# Fitting a helical minibinder to a GntR-family regulator

The target is a GntR-family transcriptional regulator from Acetobacteraceae, and the sequence used here may be just one domain of it. The site is mostly helical, formed by stretches around residues 72–91 and 142–155, with a short strand and loops at one edge. The binder is a 94-residue miniprotein.

Target sequence: MSNATERAYQAIRQKIMDGSFPPGSPLREEMLAAEIGVSRTPVRDALRRLLADGLVESTRNYGTFVTEITGDDLHEVYHLRAMLEGYAARRAAQRITAEELAELGRLADEMENMEGPAEARIARFSTLNRDFHLTIVRAARSRRLEGMLGWVLQVPLVLLKQYRMQEWVNIERSNRQHREIIEALAAHNAEWAGLLVSAHLNATRPAALIAEAEAKAS

Starting binder: DDDDDASVSARLALLIAALILRAMEEFEDGNDEAAAAILDMVEEILARLRERFRRRARRGGSTSLKNRFTKVFDNAIDDFRAALEDDEDDDDDD

Predicted structure:
């Protein structure tokens, strides 16, 4: 990535993260280029990268916008994740290689040994946790599952930035659950692995999502 | 209104996911006609889900993760349909 593209990427990302560009707000290439002090091409490339990260969305008629996730979206996403990733774990248990198990172990070690302030640890945890789940999904050996889940696995990064997830992420519980999942996968026990992954996702649902669901039910 | 619509949308998305998983199981078992029939049901339900998202968009709602989810389901269904066609071609080698 060019230096100008990297500068544009980081500048736009920072404004999304600190709320200067609120959820749903438009991101216009010409205005961004002028503000950042680069031409439009590196801005376009930066927005393409942000789109791949899930931090922005693009529509044919309306351009590029900061991604917005509602409480109902979160509820739906986590239910779908629990179902689809649980099924992926069942398939992965029958197909996972020793190399893939070692990779899961490495990721679990890193998540257990993070240092620094809480916000930095949670941001790093979100990235490592995504890679952990993605490794399991890839071990399922199904393009259809990867297609359905590849996008949804970006949701934790958006939640971290939009809802300040650090207040309700339980890293210690998640790390214990990761070890149980690895054990079930290493045992090649499909039902056990599937149930553990589904339960893990239900246990990590954000408090804001639960509160909004309860408000709608009353 | 929008709150009720969101609850129905969540149930439809969950149903779509469950049916796609069932279709995958039937396909792996060699039951291509059953898999295709389930995908027909999925497409009908997905059409209802897309219409609910269009209604929200017409009322000025933002692009949401739900719209991206329906696109992901469409792509998965298209890929699945292609896999079913390849399987039928293999069966015609008499």
């Amino acid at each position: 990535m060019s230096n100008a593209t990297e500068r544009a990427y980081q500048a736009i990302r920072q404004k999304i993260m600190d709320g200067s560009f609120p959820p749903g707000s438009p991101l216009r290439e010409e205005m961004l280029a002028a503000e950042i002090g680069v031409s439009r091409t590196p801005v376009r490339d930066a927005l393409r990268r942000l789109l791949a990260d899930g931090l922005v969305e693009s529509t044919r008629n309306y351009g590029t916008f900061v991604t917005e996730i509602t409480g109902d979206d979160l509820h739906e996403v986590y239910h779908l994740r629990a179902m689809l990733e649980g099924y992926a774990a069942r398939r992965a248990a029958q197909r996972i290689t020793a190399e893939e198990l070692a990779e899961l172990g490495r990721l679990a070690d890193e998540m257990e040994n993070m240092e620094g302030p809480a916000e930095a640890r949670i941001a790093r945890f979100s990235t490592l946790n995504r890679d952990f789940h993605l490794t399991i999904v890839r071990a399922a050996r199904s393009r259809r599952l990867e297609g359905m889940l590849g996008w949804v696995l970006q949701v934790p990064l958006v939640l971290l930035k939009q809802y300040r997830m650090q207040e309700w992420v339980n890293i210690e519980r998640s790390n214990r659950q990761h070890r149980e999942i690895i054990e079930a996968l290493a045992a090649h026990n499909a039902e056990w692995a599937g149930l553990l992954v589904s339960a893990h996702l239900n246990a990590t649902r954000p408090a804001a999502l639960i509160a909004e669901a309860e408000a709608k039910a009353s | 209104d929008d709150d009720d619509d969101a609850s129905v949308s969540a149930r439809l998305a969950l149903l779509i996911a469950a049916l796609i998983l069932r279709a995958m199981e039937e396909f792996e078992d060699g039951n291509d006609e059953a898999a295709a029939a389930i995908l027909d049901m999925v497409e009908e339900i997905l059409a209802r889900l897309r219409e609910r998202f269009r209604r929200r968009a017409r009322r000025g709602g933002s692009t949401s993760l739900k719209n991206r989810f329906t696109k992901v389901f469409d792509n998965a269904i298209d890929d699945f349909r292609a896999a079913l066609e390849d399987d039928e071609d293999d069966d015609d080698d008499d």

Every structure here is a prediction, and each effect on binding is a computational judgment of the modelled interface, not a measurement. The starting design has no well-defined position on the target. Each round mutates the best design so far and is compared with it.

## Binder helices 1 and 3

Round 1 pairs E25Q in helix 1 with F80Y in helix 3, and predicted affinity is lower. One mutation removes a charge and the other adds a hydroxyl to an aromatic ring. Neither parent nor variant docks convincingly, so there are no trustworthy contacts to explain the drop.

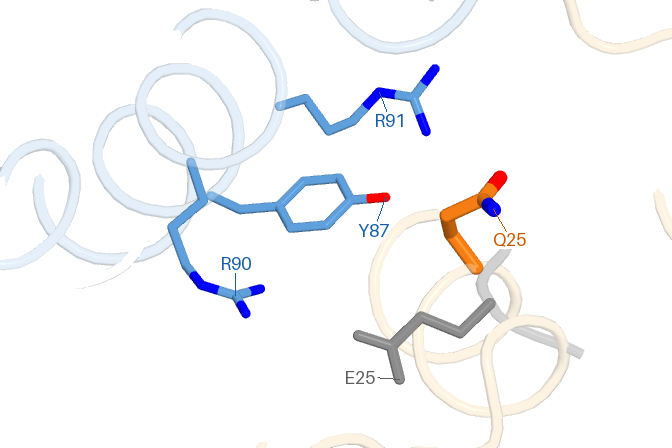
Binder mutation E25Q with target Y87, R90 and R91, showing the old side chain in gray, the new one in orange and target residues in blue. Here and below, any dashes link polar atoms that lie close in one sampled model; the description keeps to bonds found in a majority of the models.

With F73Y in round 2, computed binding goes down. This helix 3 ring becomes more polar, but the binder's placement remains uncertain and the cause cannot be traced.

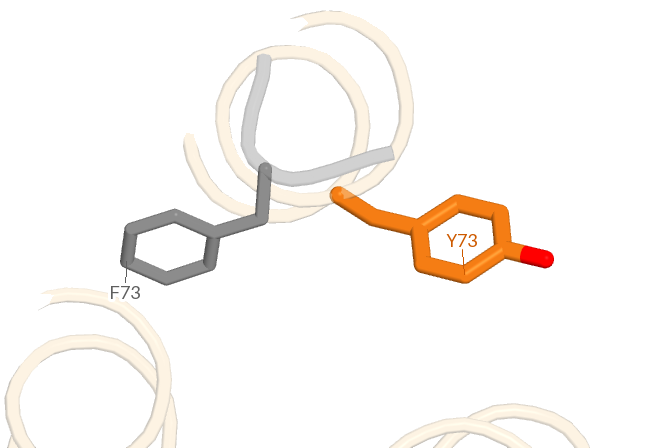
Binder mutation F73Y, with the old binder laid onto the new pose and no target residue close enough to draw.

Round 3 combines L21V in helix 1 with S64T at the start of helix 3, and predicted affinity is lower. Both introduce β-branched side chains, which helices generally accommodate less well, though without a reliable pose that explanation is a guess. The starting design remains the best design so far.

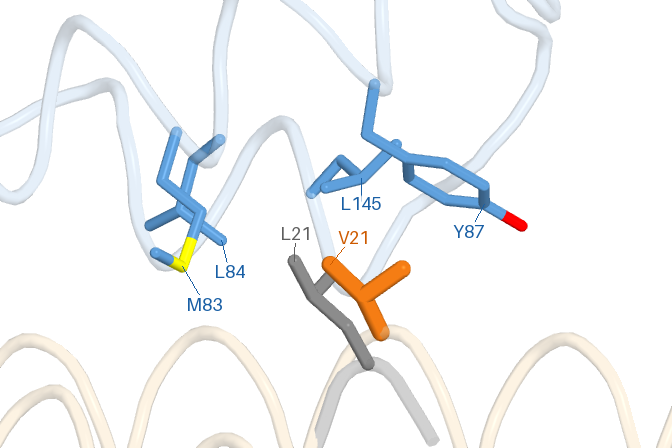
Binder mutation L21V with target M83, L84, Y87 and L145.

## Helix 3 between target E57 and W151

Round 4 makes S64G and V72I, and computed binding goes up. The binder now settles into a definite position. Its I72 rests against target M148 and W151, while G64 grazes target G54, V56 and E57. Isoleucine's extra carbon may reach that hydrophobic surface better, and glycine may let the backbone approach the target's strand. Their contributions cannot be separated, and both are kept.

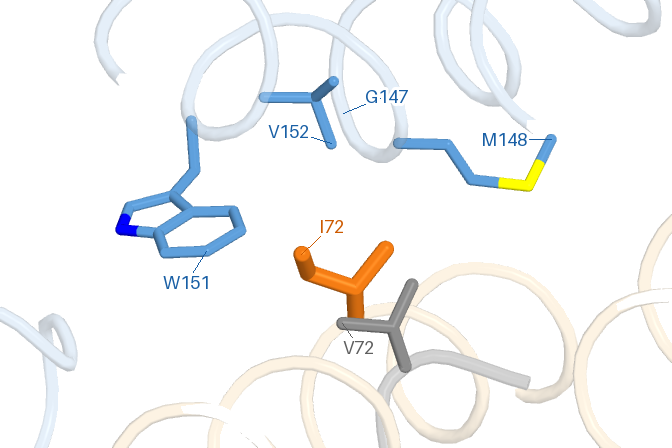
Binder mutation V72I with target G147, M148, W151 and V152.

Predicted affinity is higher with T63V in round 5. In the loop before helix 3, T63 has no consistent partner, whereas the similarly shaped but nonpolar valine brushes target E57. Farther along, binder D79 comes to lie against target R144. So light a local contact explains little, and the loop may instead be adjusting how the helix sits. V63 is carried forward.

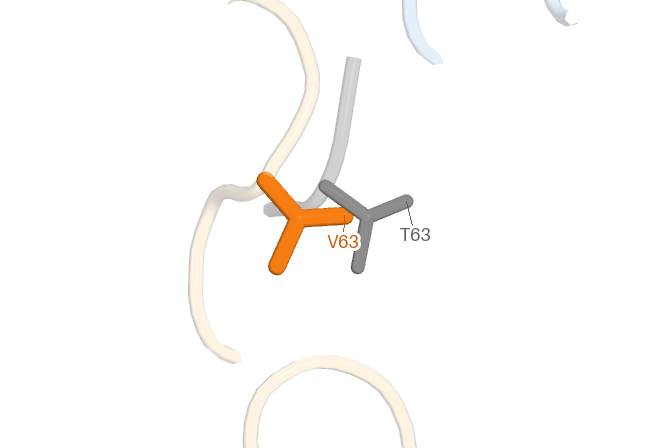
Binder mutation T63V, with no target residue near enough to be drawn.

Round 6 tries R68P with K71R, both in helix 3, and computed binding goes down. Binder R68 lies against target D53 and W151; proline keeps neither contact, and R71 only skims target L51 and W151, where K71 has no steady partner. The binder shifts, losing the salt bridge from its K66 to target D73 and the contact of its D79 with target R144. In exchange, binder R56 pairs with target D73 and binder A6 meets target D72. Proline plausibly disturbs the helix as well as removing a useful side chain, but it is not tested alone. The pair is dropped.

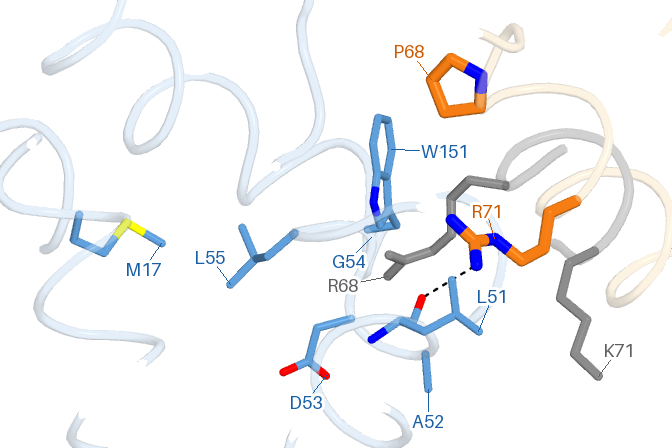
Binder mutations R68P and K71R with target residues including L51, A52, D53 and W151.

## The target helices bearing L80, R91 and M148

Round 7 revisits F80Y, now by itself, and predicted affinity is much lower. Binder F80 leans on target R144, and with tyrosine the binder no longer has a dependable pose. The added hydroxyl may find neither room nor a hydrogen-bond partner, a reading that also fits round 1.

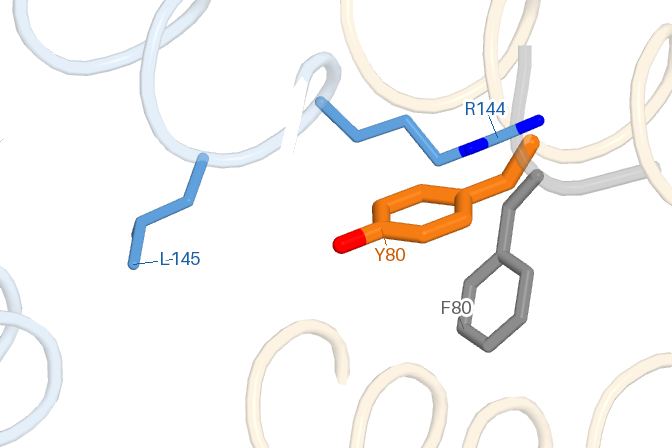
Binder mutation F80Y with target R144 and L145.

In round 8, A17Y and F69I together send computed binding sharply down. In the parent, A17 in helix 1 just reaches target L80, M83 and L84, and F69 in helix 3 contacts target E76, V77, L80 and W151. The variant has no clear placement. Tyrosine may be too large for the space alanine occupies, and isoleucine's branching may fit poorly at 69; either could be responsible.

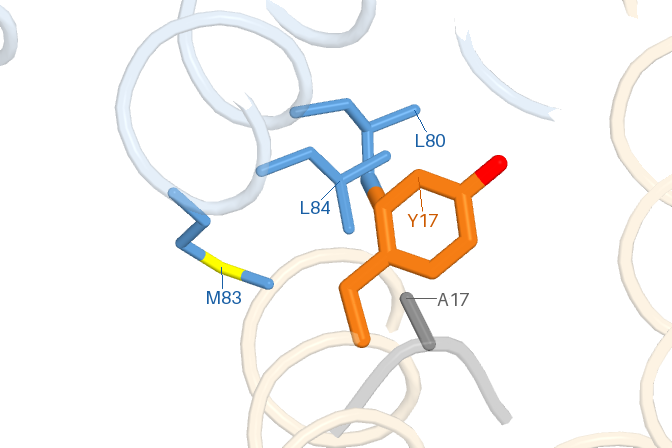
Binder mutation A17Y with target L80, M83 and L84.

Round 9 brings E25L and I72F, and predicted affinity is far lower. Binder E25 lies along target Y87 and forms a salt bridge with target R90, which leucine cannot do. At binder position 72, a rigid ring may crowd target M148 and W151 where isoleucine fits. The defined pose disappears, and the blame cannot be apportioned.

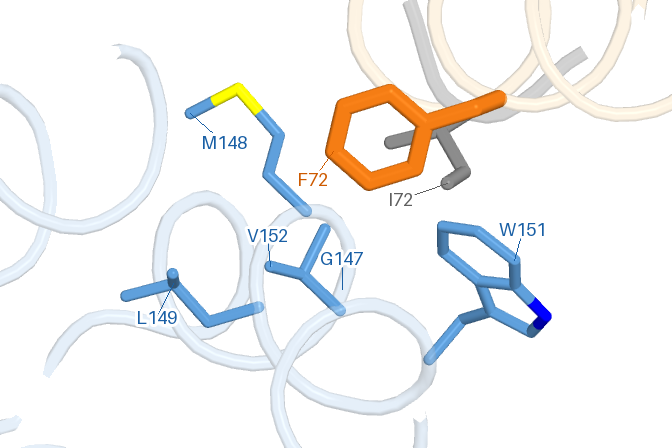
Binder mutation I72F, with the variant laid onto the earlier design's pose, beside target residues including M148, W151 and V152.

For E28W in round 10, computed binding goes down steeply. Binder E28, in helix 1, forms a salt bridge with target R91. Tryptophan replaces that charge with a bulky ring, and the docking becomes uncertain. The arginine appears to need an acidic partner, although bulk may matter too. The round 5 design is still the best design so far.

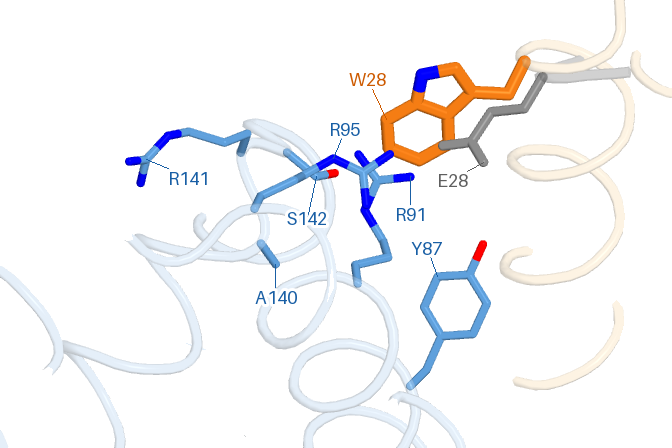
Binder mutation E28W, with the variant laid onto the earlier design's pose, beside target residues including Y87, R91 and R95.

## The binder's amino terminus and the surface around target E76

Round 11 makes D2E, and predicted affinity is essentially unchanged. Neither acid holds a contact with the target from this end of helix 1. Binder D79 loses its contact with target R144 at no evident cost. D2 stays.

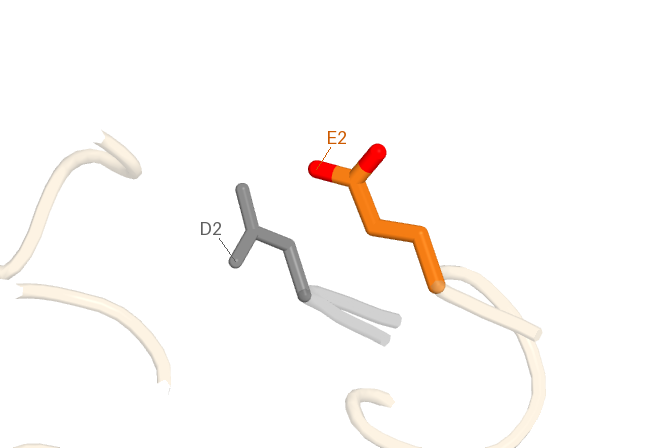
Binder mutation D2E, with no target residue within drawing range.

Computed binding goes up in round 12, with F69L. Where phenylalanine touches target E76, V77, L80 and W151, leucine keeps only target L80, so the contacts alone do not explain the gain. A smaller, more flexible side chain may let the helices seat more comfortably. Round 8 cannot tell us whether isoleucine would do the same, since it came with A17Y. L69 is retained.

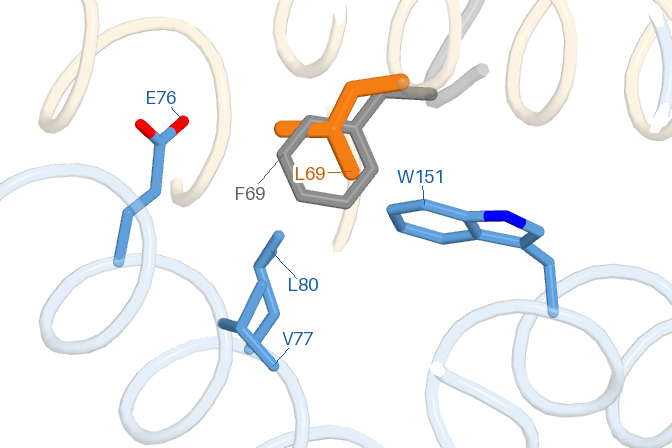
Binder mutation F69L with target E76, V77, L80 and W151.

Round 13 combines A13L with R68K, and predicted affinity is higher. In helix 1, leucine makes the same glancing contact with target E76 and L80 as alanine. In helix 3, lysine preserves arginine's contact with target W151 and adds a hydrogen bond to the backbone of target A52. Lysine seems well suited here, with a carbon chain for the ring and an amine for the backbone, but L13 may contribute as well. Both go forward.

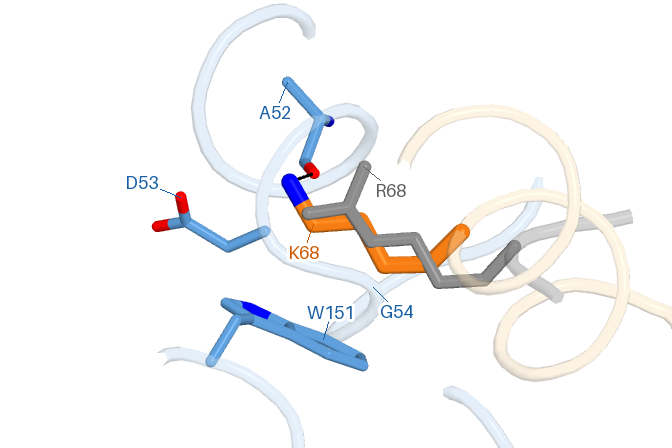
Binder mutation R68K with target A52, D53, G54 and W151.

With A10L in round 14, computed binding goes up. Binder A10 in helix 1 touches target E76, and the longer leucine also reaches target H79. Elsewhere, binder R56 and K66 gain salt bridges to target D72 and binder L65 meets target I69, while binder V63 loses a backbone hydrogen bond to target E57. Leucine probably fills spare room and helps the neighboring parts settle. It is kept.

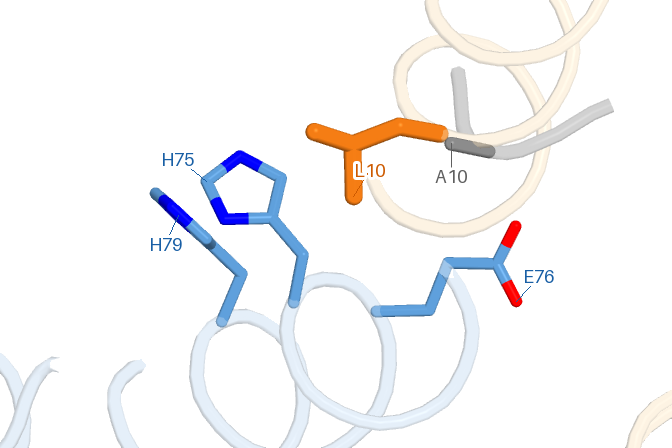
Binder mutation A10L with target H75, E76 and H79.

## Helix 3 beside target G147

Round 15 tests A76V, and predicted affinity stays about level. Binder A76 contacts target M148, and valine extends this to target R144 and G147. The added packing may be offset by valine's weaker preference for helices. Alanine remains.

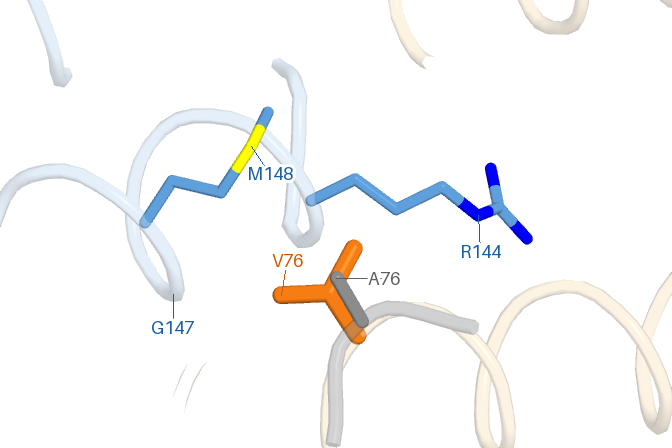
Binder mutation A76V with target R144, G147 and M148.

## The assembled interface

The best design overall is that of round 14, carrying A10L, A13L, T63V, S64G, R68K, F69L and V72I. Its modelled pose is well defined, and its predicted affinity is far higher than the starting design's.

Final binder: DDDDDASVSLRLLLLIAALILRAMEEFEDGNDEAAAAILDMVEEILARLRERFRRRARRGGSVGLKNKLTKIFDNAIDDFRAALEDDEDDDDDD

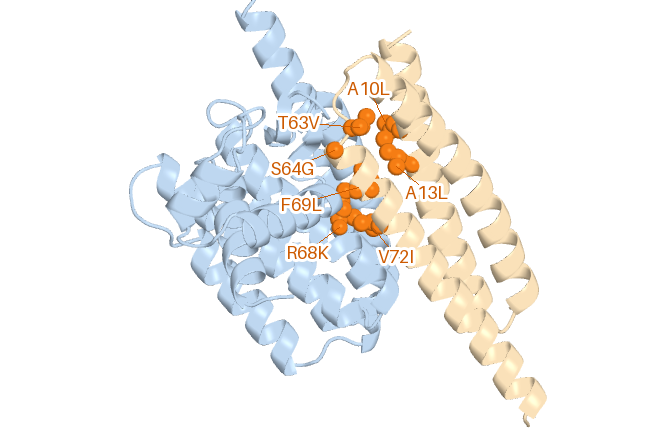
The final complex, with the target in pale blue, the binder in pale orange and side chains that differ from the start as orange spheres.

## What this target wants

The predictions favor a hydrophobic center of moderately sized side chains. On binder helix 1, L10, L13, L14, A17 and L21 cover the target from E76 to Y87, while I20 and M24 reach target M148 and L145. On helix 3, L65, L69, I72 and F73 cover target V77, L80, M148 and W151, and F80 meets target R144. Single mutations support leucine at binder positions 10 and 69 and phenylalanine at 80. Support for L13, K68 and I72 comes from paired mutations, and several other contacts go untested.

Around that center, the models favor complementary charges. Binder R56, K66 and K68 face the target's acidic D53, D72, D73 and E76, while binder E28 pairs with target R91 and binder D79 with target R143 and R144. Near target E57 they favor binder V63 and, less certainly, G64, whose backbone hydrogen-bonds to that residue.

The predictions argue most clearly against tyrosine at binder position 80 and tryptophan at 28. Tyrosine at 73 also fares worse, though in a poorly placed design. Large rings at 17 or 72, proline at 68 and loss of the acid at 25 are suspect on paired evidence only. More contact is not always favored: valine at 76 touches more of the target for no computed gain, while leucine at 69 touches less and does better.